# Nanobody designs against toxin Y4kP

Target, toxin Y4kP from Hyphomicrobiales: MSDRRIRWTLRALRRLDEIGAHIEQDNPAAAARVISRIVSAADMLVEQPAIGRVGRIKGTREAVLSDISYIIAYRVGRDIEILTIIHTSRRWPSAL

Starting nanobody, numbered sequentially along the chain: QVQLVESGGGLVQTGDSLRLSCAASGRIFSFMTKGWFRQAPGKERELVAAITRNGEKTYYADFAKGRFTISRDNAKNMLYLRMSSLKPEDTAVYYCAAGFGADQVDYEDNYNYWGQGTQVTVSS

Predicted starting complex, target first:
Amino acid sequence: MSDRRIRWTLRALRRLDEIGAHIEQDNPAAAARVISRIVSAADMLVEQPAIGRVGRIKGTREAVLSDISYIIAYRVGRDIEILTIIHTSRRWPSAL
Amino acid sequence: QVQLVESGGGLVQTGDSLRLSCAASGRIFSFMTKGWFRQAPGKERELVAAITRNGEKTYYADFAKGRFTISRDNAKNMLYLRMSSLKPEDTAVYYCAAGFGADQVDYEDNYNYWGQGTQVTVSS
């Protein structure tokens, strides 16, 4: 059986922190809820790595969290690697 | 960005108590599993105590049970370790750590951020 784990890149951790700080300016309770939602979604990728669509950048996948308007960009290998978090209204990055 | 800074270490005598503090920056710290590790000279770093995400469970190494208490303050973004009945074998550098690791709280790869450590020295 696979002992797949989740690994967060520094970019993804910084994005998560930025997202929380941004929302907290106007709504601290919403910031906590959004952070929790993203972290829970990322955890589920260990169990369901193929649930996201094939990503725009080669070798990546995207888990769309339409309820909060965020996308988790990730890579599936030995482990699940969380590459970044993108708001659906933002321009897509050219590289991950 | 999460940064962790430990304080509260020092030279104490056998039987004394100390409280270690870990000041954290960043909004995501309160959502992480948090732990204290220690490393004595010539030994591998080992878990002392951990508190899971959401604060629902605490874990203690056998040597810490009954003597040490881990706690947190999310409003202040702080993690604490209260150490009592200190012994010379507790002499070590103590590290604060935090991460999104899951089930094995003593597995260092589960911790994304580490402080630089604070020295605790317990004399006879």
């Amino acid at each position: 059986m696979s002992d797949r784990r989740i690994r967060w890149t520094l970019r993804a951790l910084r994005r998560l922190d930025e997202i929380g700080a941004h929302i907290e300016q106007d709504n601290p309770a919403a910031a906590a809820r959004v952070i929790s939602r993203i972290v829970s979604a990322a955890d589920m990728l260990v169990e369901q790595p193929a649930i996201g669509r094939v990503g725009r950048i080669k070798g990546t996948r995207e888990a769309v969290l339409s309820d909060i308007s965020y996308i988790i960009a990730y890579r599936v290998g030995r482990d699940i690697e969380i590459l970044t978090i993108i708001h659906t209204s933002r321009r897509w990055p050219s590289a991950l | 960005q999460v940064q962790l800074v430990e304080s509260g270490g020092g030279l104490v005598q056998t039987g004394d108590s100390l409280r270690l503090s870990c000041a954290a920056s960043g909004r995501i710290f309160s959502f992480m599993t948090k732990g204290w590790f220690r490393q004595a000279p010539g030994k591998e770093r080992e878990l002392v105590a951990a508190i899971t995400r959401n604060g629902e469970k605490t874990y203690y190494a056998d040597f810490a049970k009954g003597r040490f208490t881990i706690s947190r303050d999310n409003a202040k973004n702080m993690l604490y370790l209260r150490m009592s009945s200190l012994k010379p074998e507790d002499t070590a550098v103590y590290y604060c750590a935090a991460g999104f690791g899951a089930d094995q709280v003593d597995y260092e790869d589960n911790y994304n951020y580490w402080g630089q450590g604070t020295q605790v020295t317990v004399s006879s």

All structures and effects on binding described here were computed, not measured.

## CDR1 and CDR3 against the target's helices

The first variant, I28V with Y113H, ranked worse than the starting design, which remained the reference. In CDR1, Ile28 had packed against the target's Leu13, Leu16, Asp17 and Ile35, with a backbone hydrogen bond to Asp17. The shorter valine reached only Ile35. In CDR3, His113 exchanged the tyrosine's packing on Leu13 for a hydrogen bond to Asp17. The pose shifted, suggesting that the lost nonpolar contacts had helped seat the binder.

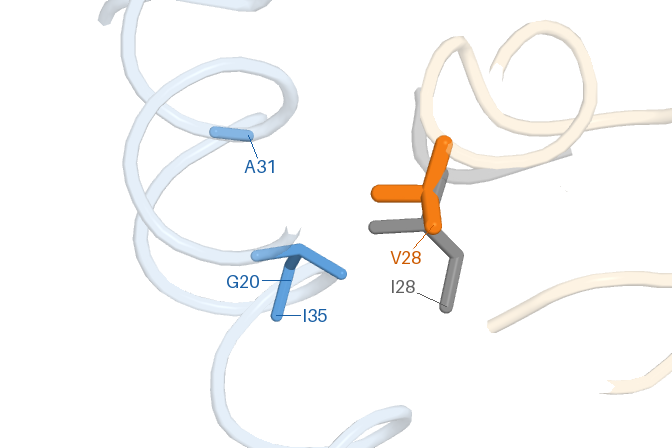
I28V near target Gly20, Ala31 and Ile35, with the old binder laid onto the new pose (old side chain gray, new orange, target residues blue). Only one of the repeated predictions is pictured each time, with dashes for its possible hydrogen bonds; the text goes by what most predictions agree on, which may be fewer bonds.

F31V with Y107D was predicted to be neutral and was not kept. Val31 in CDR1 touched the target's Ala32 and Ile35, as phenylalanine had, while Asp107 in CDR3 replaced tyrosine packing on target Arg5 with a salt bridge. Any gain may have been offset as the binder's Ile28 lost contact with Leu13 and its hydrogen bond to Asp17.

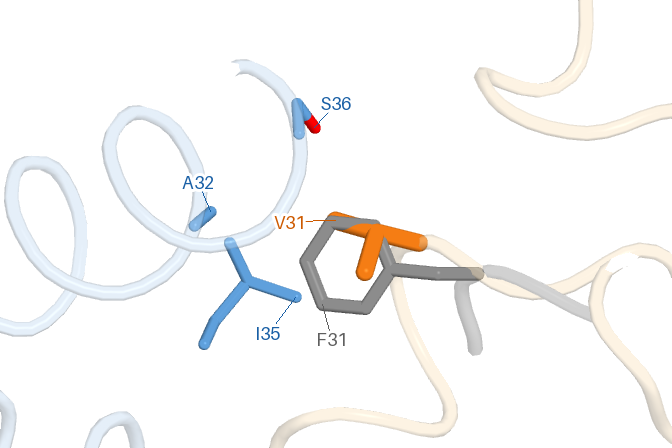
F31V beside target Ala32, Ile35 and Ser36.

Combining I28Y and F31Y was computed to be strongly unfavorable. No reliable pose emerged, so the new contacts were unknown. Both original residues had rested on nonpolar helix surfaces around target Ile35, which may not have accommodated the added bulk and hydroxyl groups.

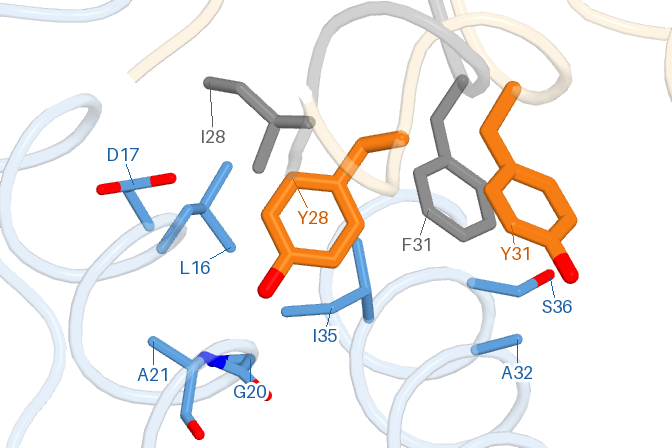
I28Y and F31Y with target Leu16, Asp17, Ala32, Ile35 and neighbors.

## CDR3 at the Trp8 and Leu13 patch

F100L was predicted to improve binding and became the reference. The binder's Phe100 had packed against target Trp8, Leu13, Leu16 and Val39, and leucine retained all but Leu16. Since no contact was gained, the smaller, flexible side chain may simply have fitted this hydrophobic patch with less strain.

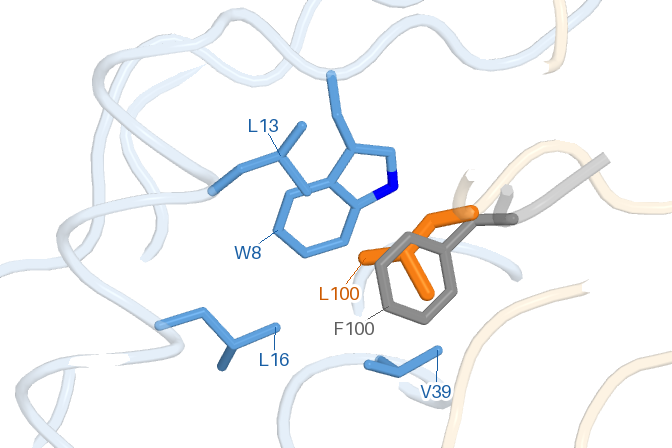
F100L among target Trp8, Leu13, Leu16 and Val39.

The variant carrying I28K and L100S ranked far worse. It could not be placed on the target with confidence. Lysine put a charge where Ile28 had met the target's Leu13 and Leu16, and serine removed most of the side chain that had covered Trp8, Leu13 and Val39. Either could have undermined the hydrophobic center.

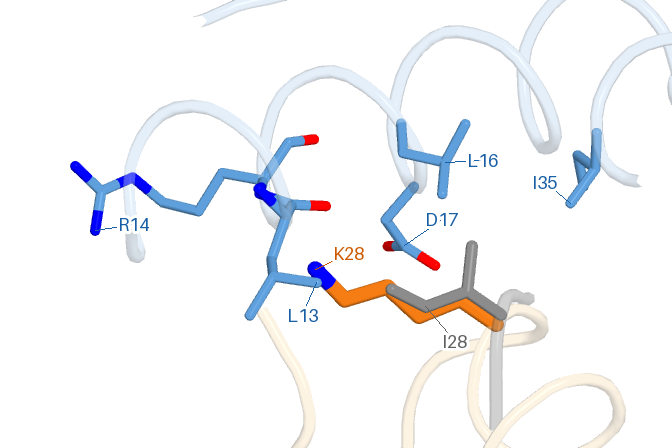
I28K, laid onto the earlier design's pose, near target Leu13, Leu16, Asp17 and Ile35.

## Positions 113 and 26, along the Leu10 to Asp17 helix

For Y113I, the predicted effect was negligible, and the reference stood. The binder's Tyr113 had by now been touching both Leu10 and Leu13 of the target, whereas isoleucine touched only Leu13. A nonpolar side chain apparently sufficed here, without the ring or hydroxyl.

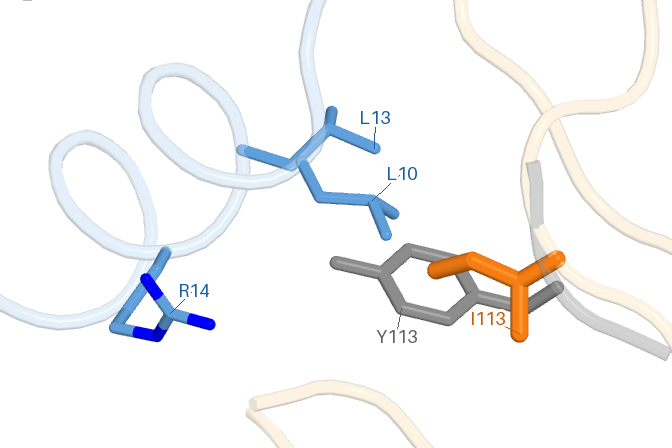
Y113I beside target Leu10, Leu13 and Arg14.

N110E together with Y113E was predicted to be deleterious. In CDR3, Glu110 formed a salt bridge with target Arg5, which asparagine had only grazed. Glu113, however, made little contact with Leu10 and Leu13. An exposed ion pair probably could not compensate for replacing nonpolar packing with a charge.

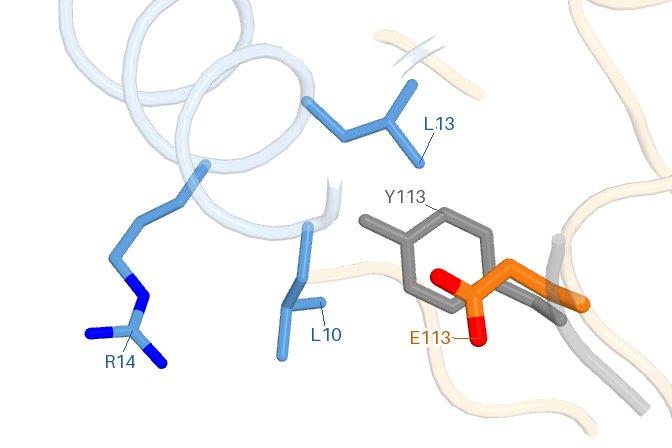
Y113E beside target Leu10, Leu13 and Arg14.

G26D with Y113F also ranked worse. Gly26 in CDR1 had hardly touched target Asp17, and the new aspartate brought a like charge against it. Phe113 kept the contact with Leu13 but not Leu10. Because isoleucine had been tolerated with the same loss, repulsion at position 26 seemed the likelier cause.

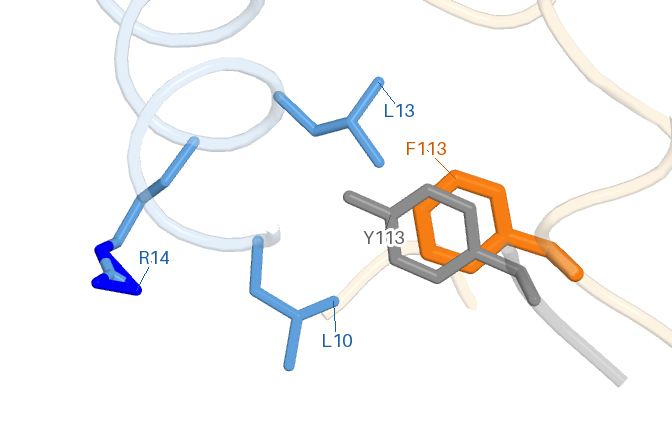
Y113F beside target Leu10, Leu13 and Arg14.

Pairing G26R with Y113D was predicted to impair binding severely. Arg26 made a salt bridge with target Asp17, but the binder's Gln1 and Arg27 lost their backbone hydrogen bonds to that residue. Asp113 made no lasting contact, giving up Leu10 and Leu13. Even a complementary charge at 26 did not rescue the pair, perhaps because it disturbed CDR1.

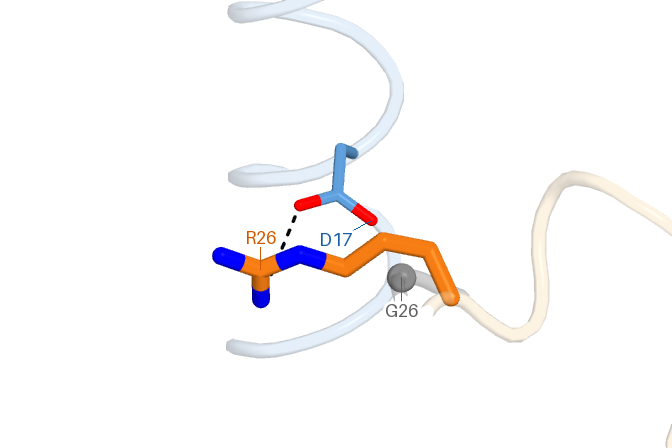
G26R next to target Asp17.

## The hydrophobic center and surrounding loops

I28L with A102T was computed to be favorable, and this variant became the reference. Leu28 held on to target Leu16 and Asp17 and reached Ile35 in place of Leu13, though without isoleucine's backbone hydrogen bond. The binder's neighboring Arg27 gained a salt bridge to Asp17 and packing on Gly20. In CDR3, Thr102 brushed target Ile6 and Val46, where alanine had made no stable contact. Better seating of CDR1 was a plausible explanation, although neither edit was tried alone.

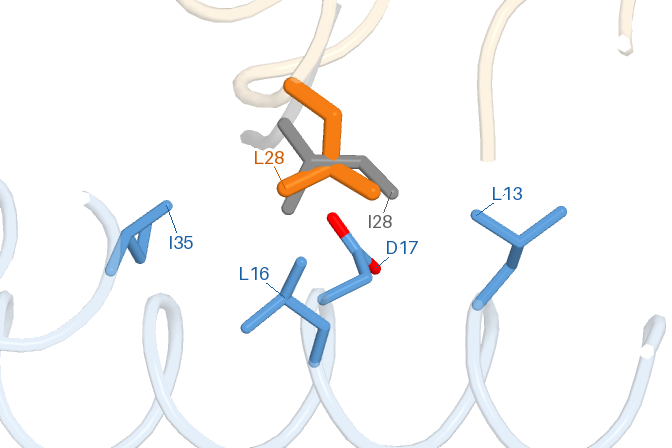
I28L among target Leu13, Leu16, Asp17 and Ile35.

The predicted effect of F31I with L100M was negative. Ile31 only skimmed target Ile35 and Val39, whereas phenylalanine had packed on Ala32 and Ile35. Met100 met the same partners as leucine. The contacts pointed to weaker packing at 31, but a cost from the more flexible methionine could not be excluded.

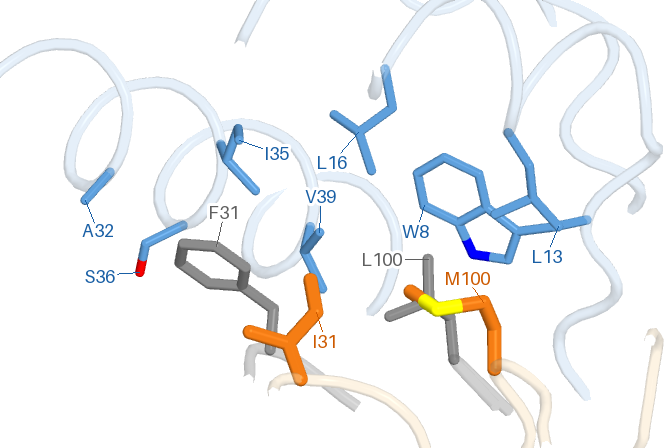
L100M and F31I with target Trp8, Leu13, Ala32, Ile35, Val39 and neighbors.

K57R, in CDR2, was predicted to be neutral and was not adopted. Neither lysine nor arginine engaged the target steadily, and the charge was unchanged.

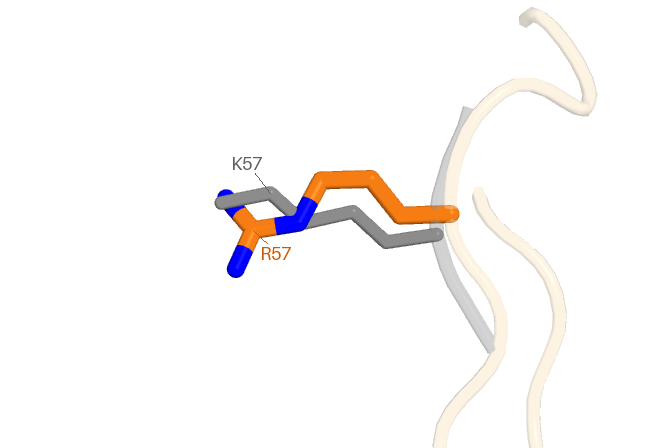
K57R, with no target residue close enough to show.

T102S with D103V ranked about level with the reference, which was retained. Ser102 packed on target Arg5 instead of lightly touching Ile6 and Val46, and position 103 had no persistent contact with either side chain. The binder's Leu100 gained a backbone hydrogen bond to Trp8, to no evident benefit. This edge of CDR3 appeared tolerant.

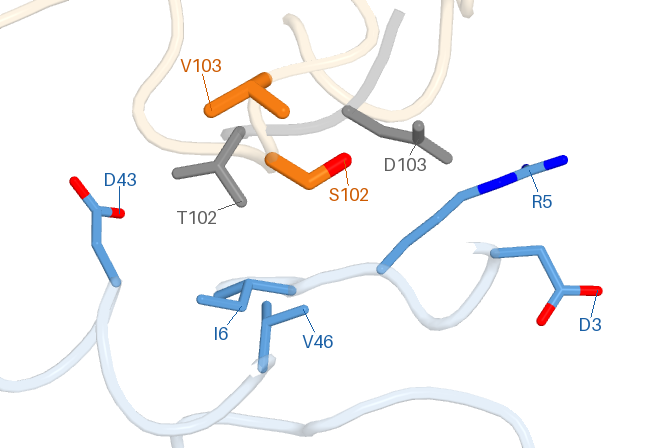
T102S and D103V near target Asp3, Arg5, Ile6, Asp43 and Val46.

L100I was computed to be unfavorable. Isoleucine touched target Trp8, Leu13 and Val39 just as leucine had, so the contacts did not explain the result. Branching closer to the backbone may have suited the patch or the loop less well.

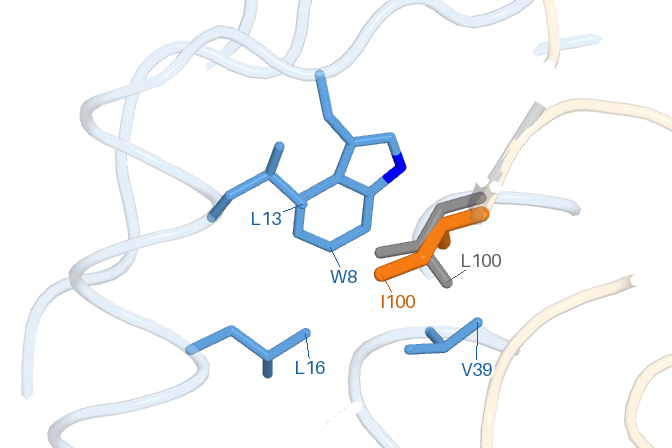
L100I among target Trp8, Leu13, Leu16 and Val39.

K34V in CDR1 with G55D in CDR2 was predicted to be beneficial and gave the new reference. Neither position contacted the target consistently before or after, and the binder's Arg53 lost its packing on target Val39. The contacts offered no reason for the gain, which might have come from loop conformation or the binder's lower positive charge.

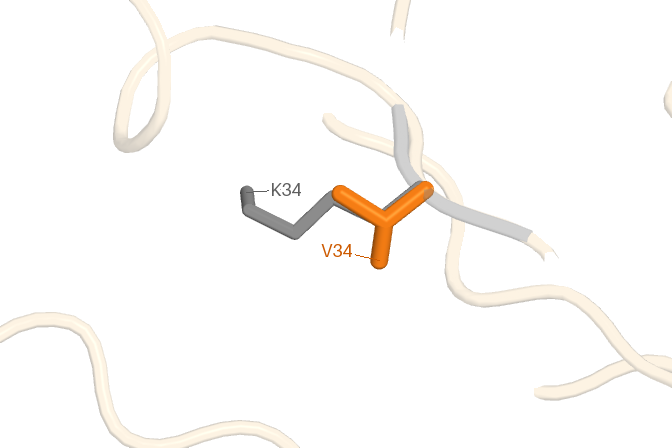
K34V, with no target residue close enough to show.

## Side-chain shape in CDR1 and CDR3

L28W with N112W ranked far worse. Trp28 lay on target Gly20 and Ile35, abandoning Leu16 and Asp17, while Trp112 in CDR3 added Leu10 to asparagine's contact with Leu13. The pose moved, and the binder's Arg27 lost its hold on Asp17. The large rings probably pushed the binder out of position, a cost that new polar contacts elsewhere did not repay.

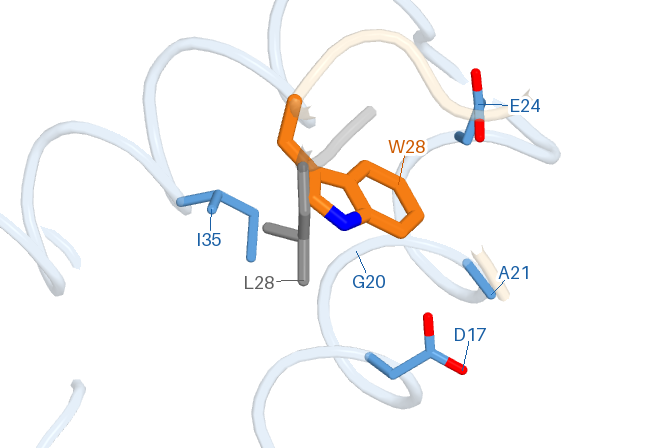
L28W near target Asp17, Gly20, Ala21, Glu24 and Ile35, with the old binder laid onto the new pose.

L100I, applied to the updated reference, was predicted to be strongly deleterious. Its target partners were again Trp8, Leu13 and Val39, the same as leucine's. Seen in both backgrounds, the penalty suggested that shape mattered at 100 beyond hydrophobicity alone.

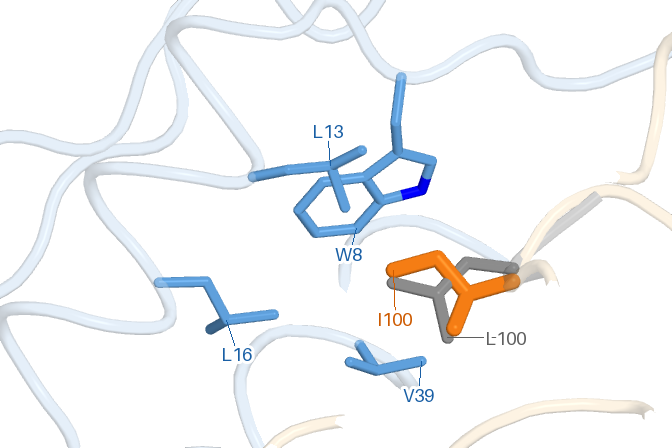
L100I with target Trp8, Leu13, Leu16 and Val39.

For R27L with F31G, the predicted effect was strongly negative. The binder's Arg27 had formed salt bridges with target Asp17 and Glu24, hydrogen bonded to the Asp17 backbone and lain across Gly20 and Ala21. Leucine kept only Gly20. Gly31 had no side chain to cover Ala32 and Ile35. CDR1 thus lost both charge pairing and nonpolar packing, in unknown shares of the penalty.

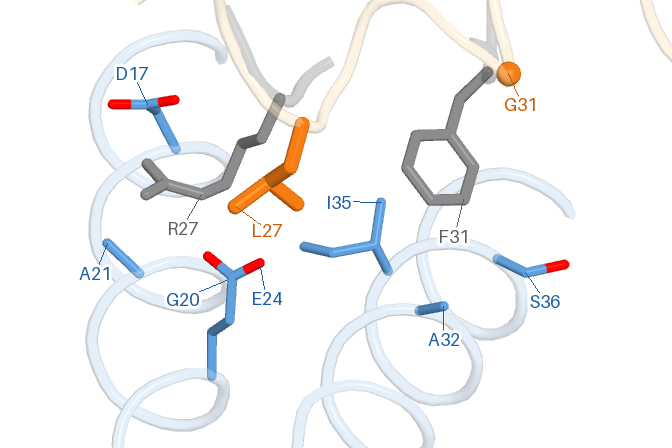
R27L and F31G with target Asp17, Glu24, Ala32, Ile35 and neighbors.

L100Y with G101Y was computed to be highly unfavorable. The prediction yielded no trustworthy pose. Leu100 had rested on target Trp8, Leu13 and Val39, and Gly101 had just reached Ile6. Adjacent tyrosines may have crowded this surface or cost CDR3 a conformation that needed glycine.

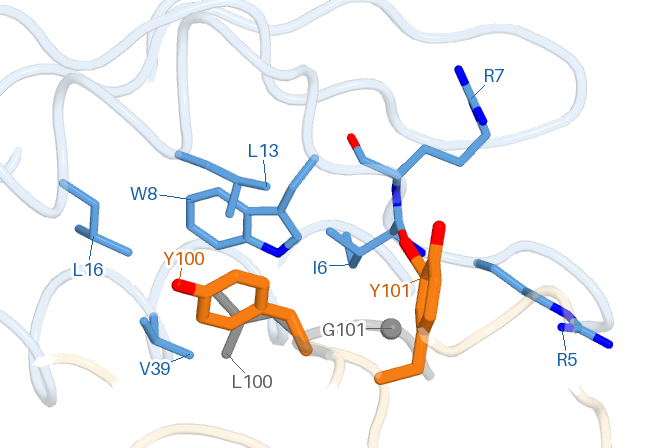
L100Y and G101Y with target Ile6, Trp8, Leu13, Val39 and neighbors.

## What the target wants from a binder

The best design carried I28L, K34V, G55D, F100L and A102T. It ranked far better than the start and had a confidently predicted interface.

Final nanobody: QVQLVESGGGLVQTGDSLRLSCAASGRLFSFMTVGWFRQAPGKERELVAAITRNDEKTYYADFAKGRFTISRDNAKNMLYLRMSSLKPEDTAVYYCAAGLGTDQVDYEDNYNYWGQGTQVTVSS

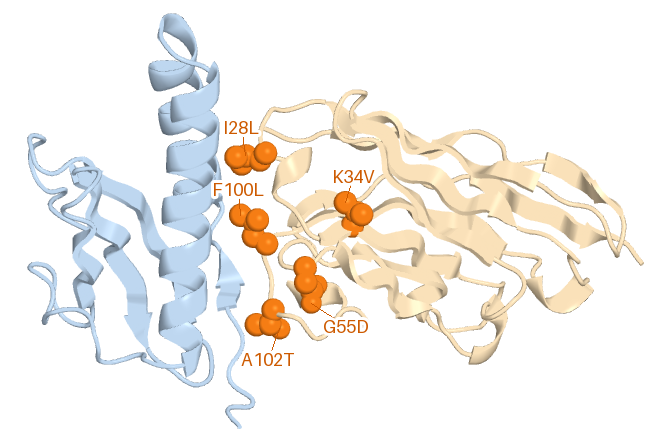
The final complex, with the target pale blue, the binder pale orange and side chains that differ from the start as orange spheres.

The predictions favored medium-sized hydrophobic side chains at the center: binder Leu100 on target Trp8, Leu13 and Val39, and Leu28 on Leu16 and Ile35. Leucine outranked both phenylalanine and isoleucine at 100, the clearest single-edit evidence. Beside these, the best design kept Phe31 on target Ala32 and Ile35, and Tyr113 on Leu13, although valine at 31 (in a pair) and isoleucine at 113 were tolerated.

Around that center, the modelled interface paired positive binder residues with target acids: Arg27 with Asp17 and Glu24, and Arg53 with Asp43. Binder Thr102 and Tyr107 lay against target Arg5, where new salt bridges brought no net gain in the variants that ranked level or worse. Val34 and Asp55 helped as a pair without steady contact.

The predictions disfavored tyrosine, tryptophan or lysine at 28, serine or tyrosine at 100, acids at 113, charges at 26, and stripping CDR1 of Arg27 and Phe31. All of these were seen in paired edits, so their individual costs remained uncertain.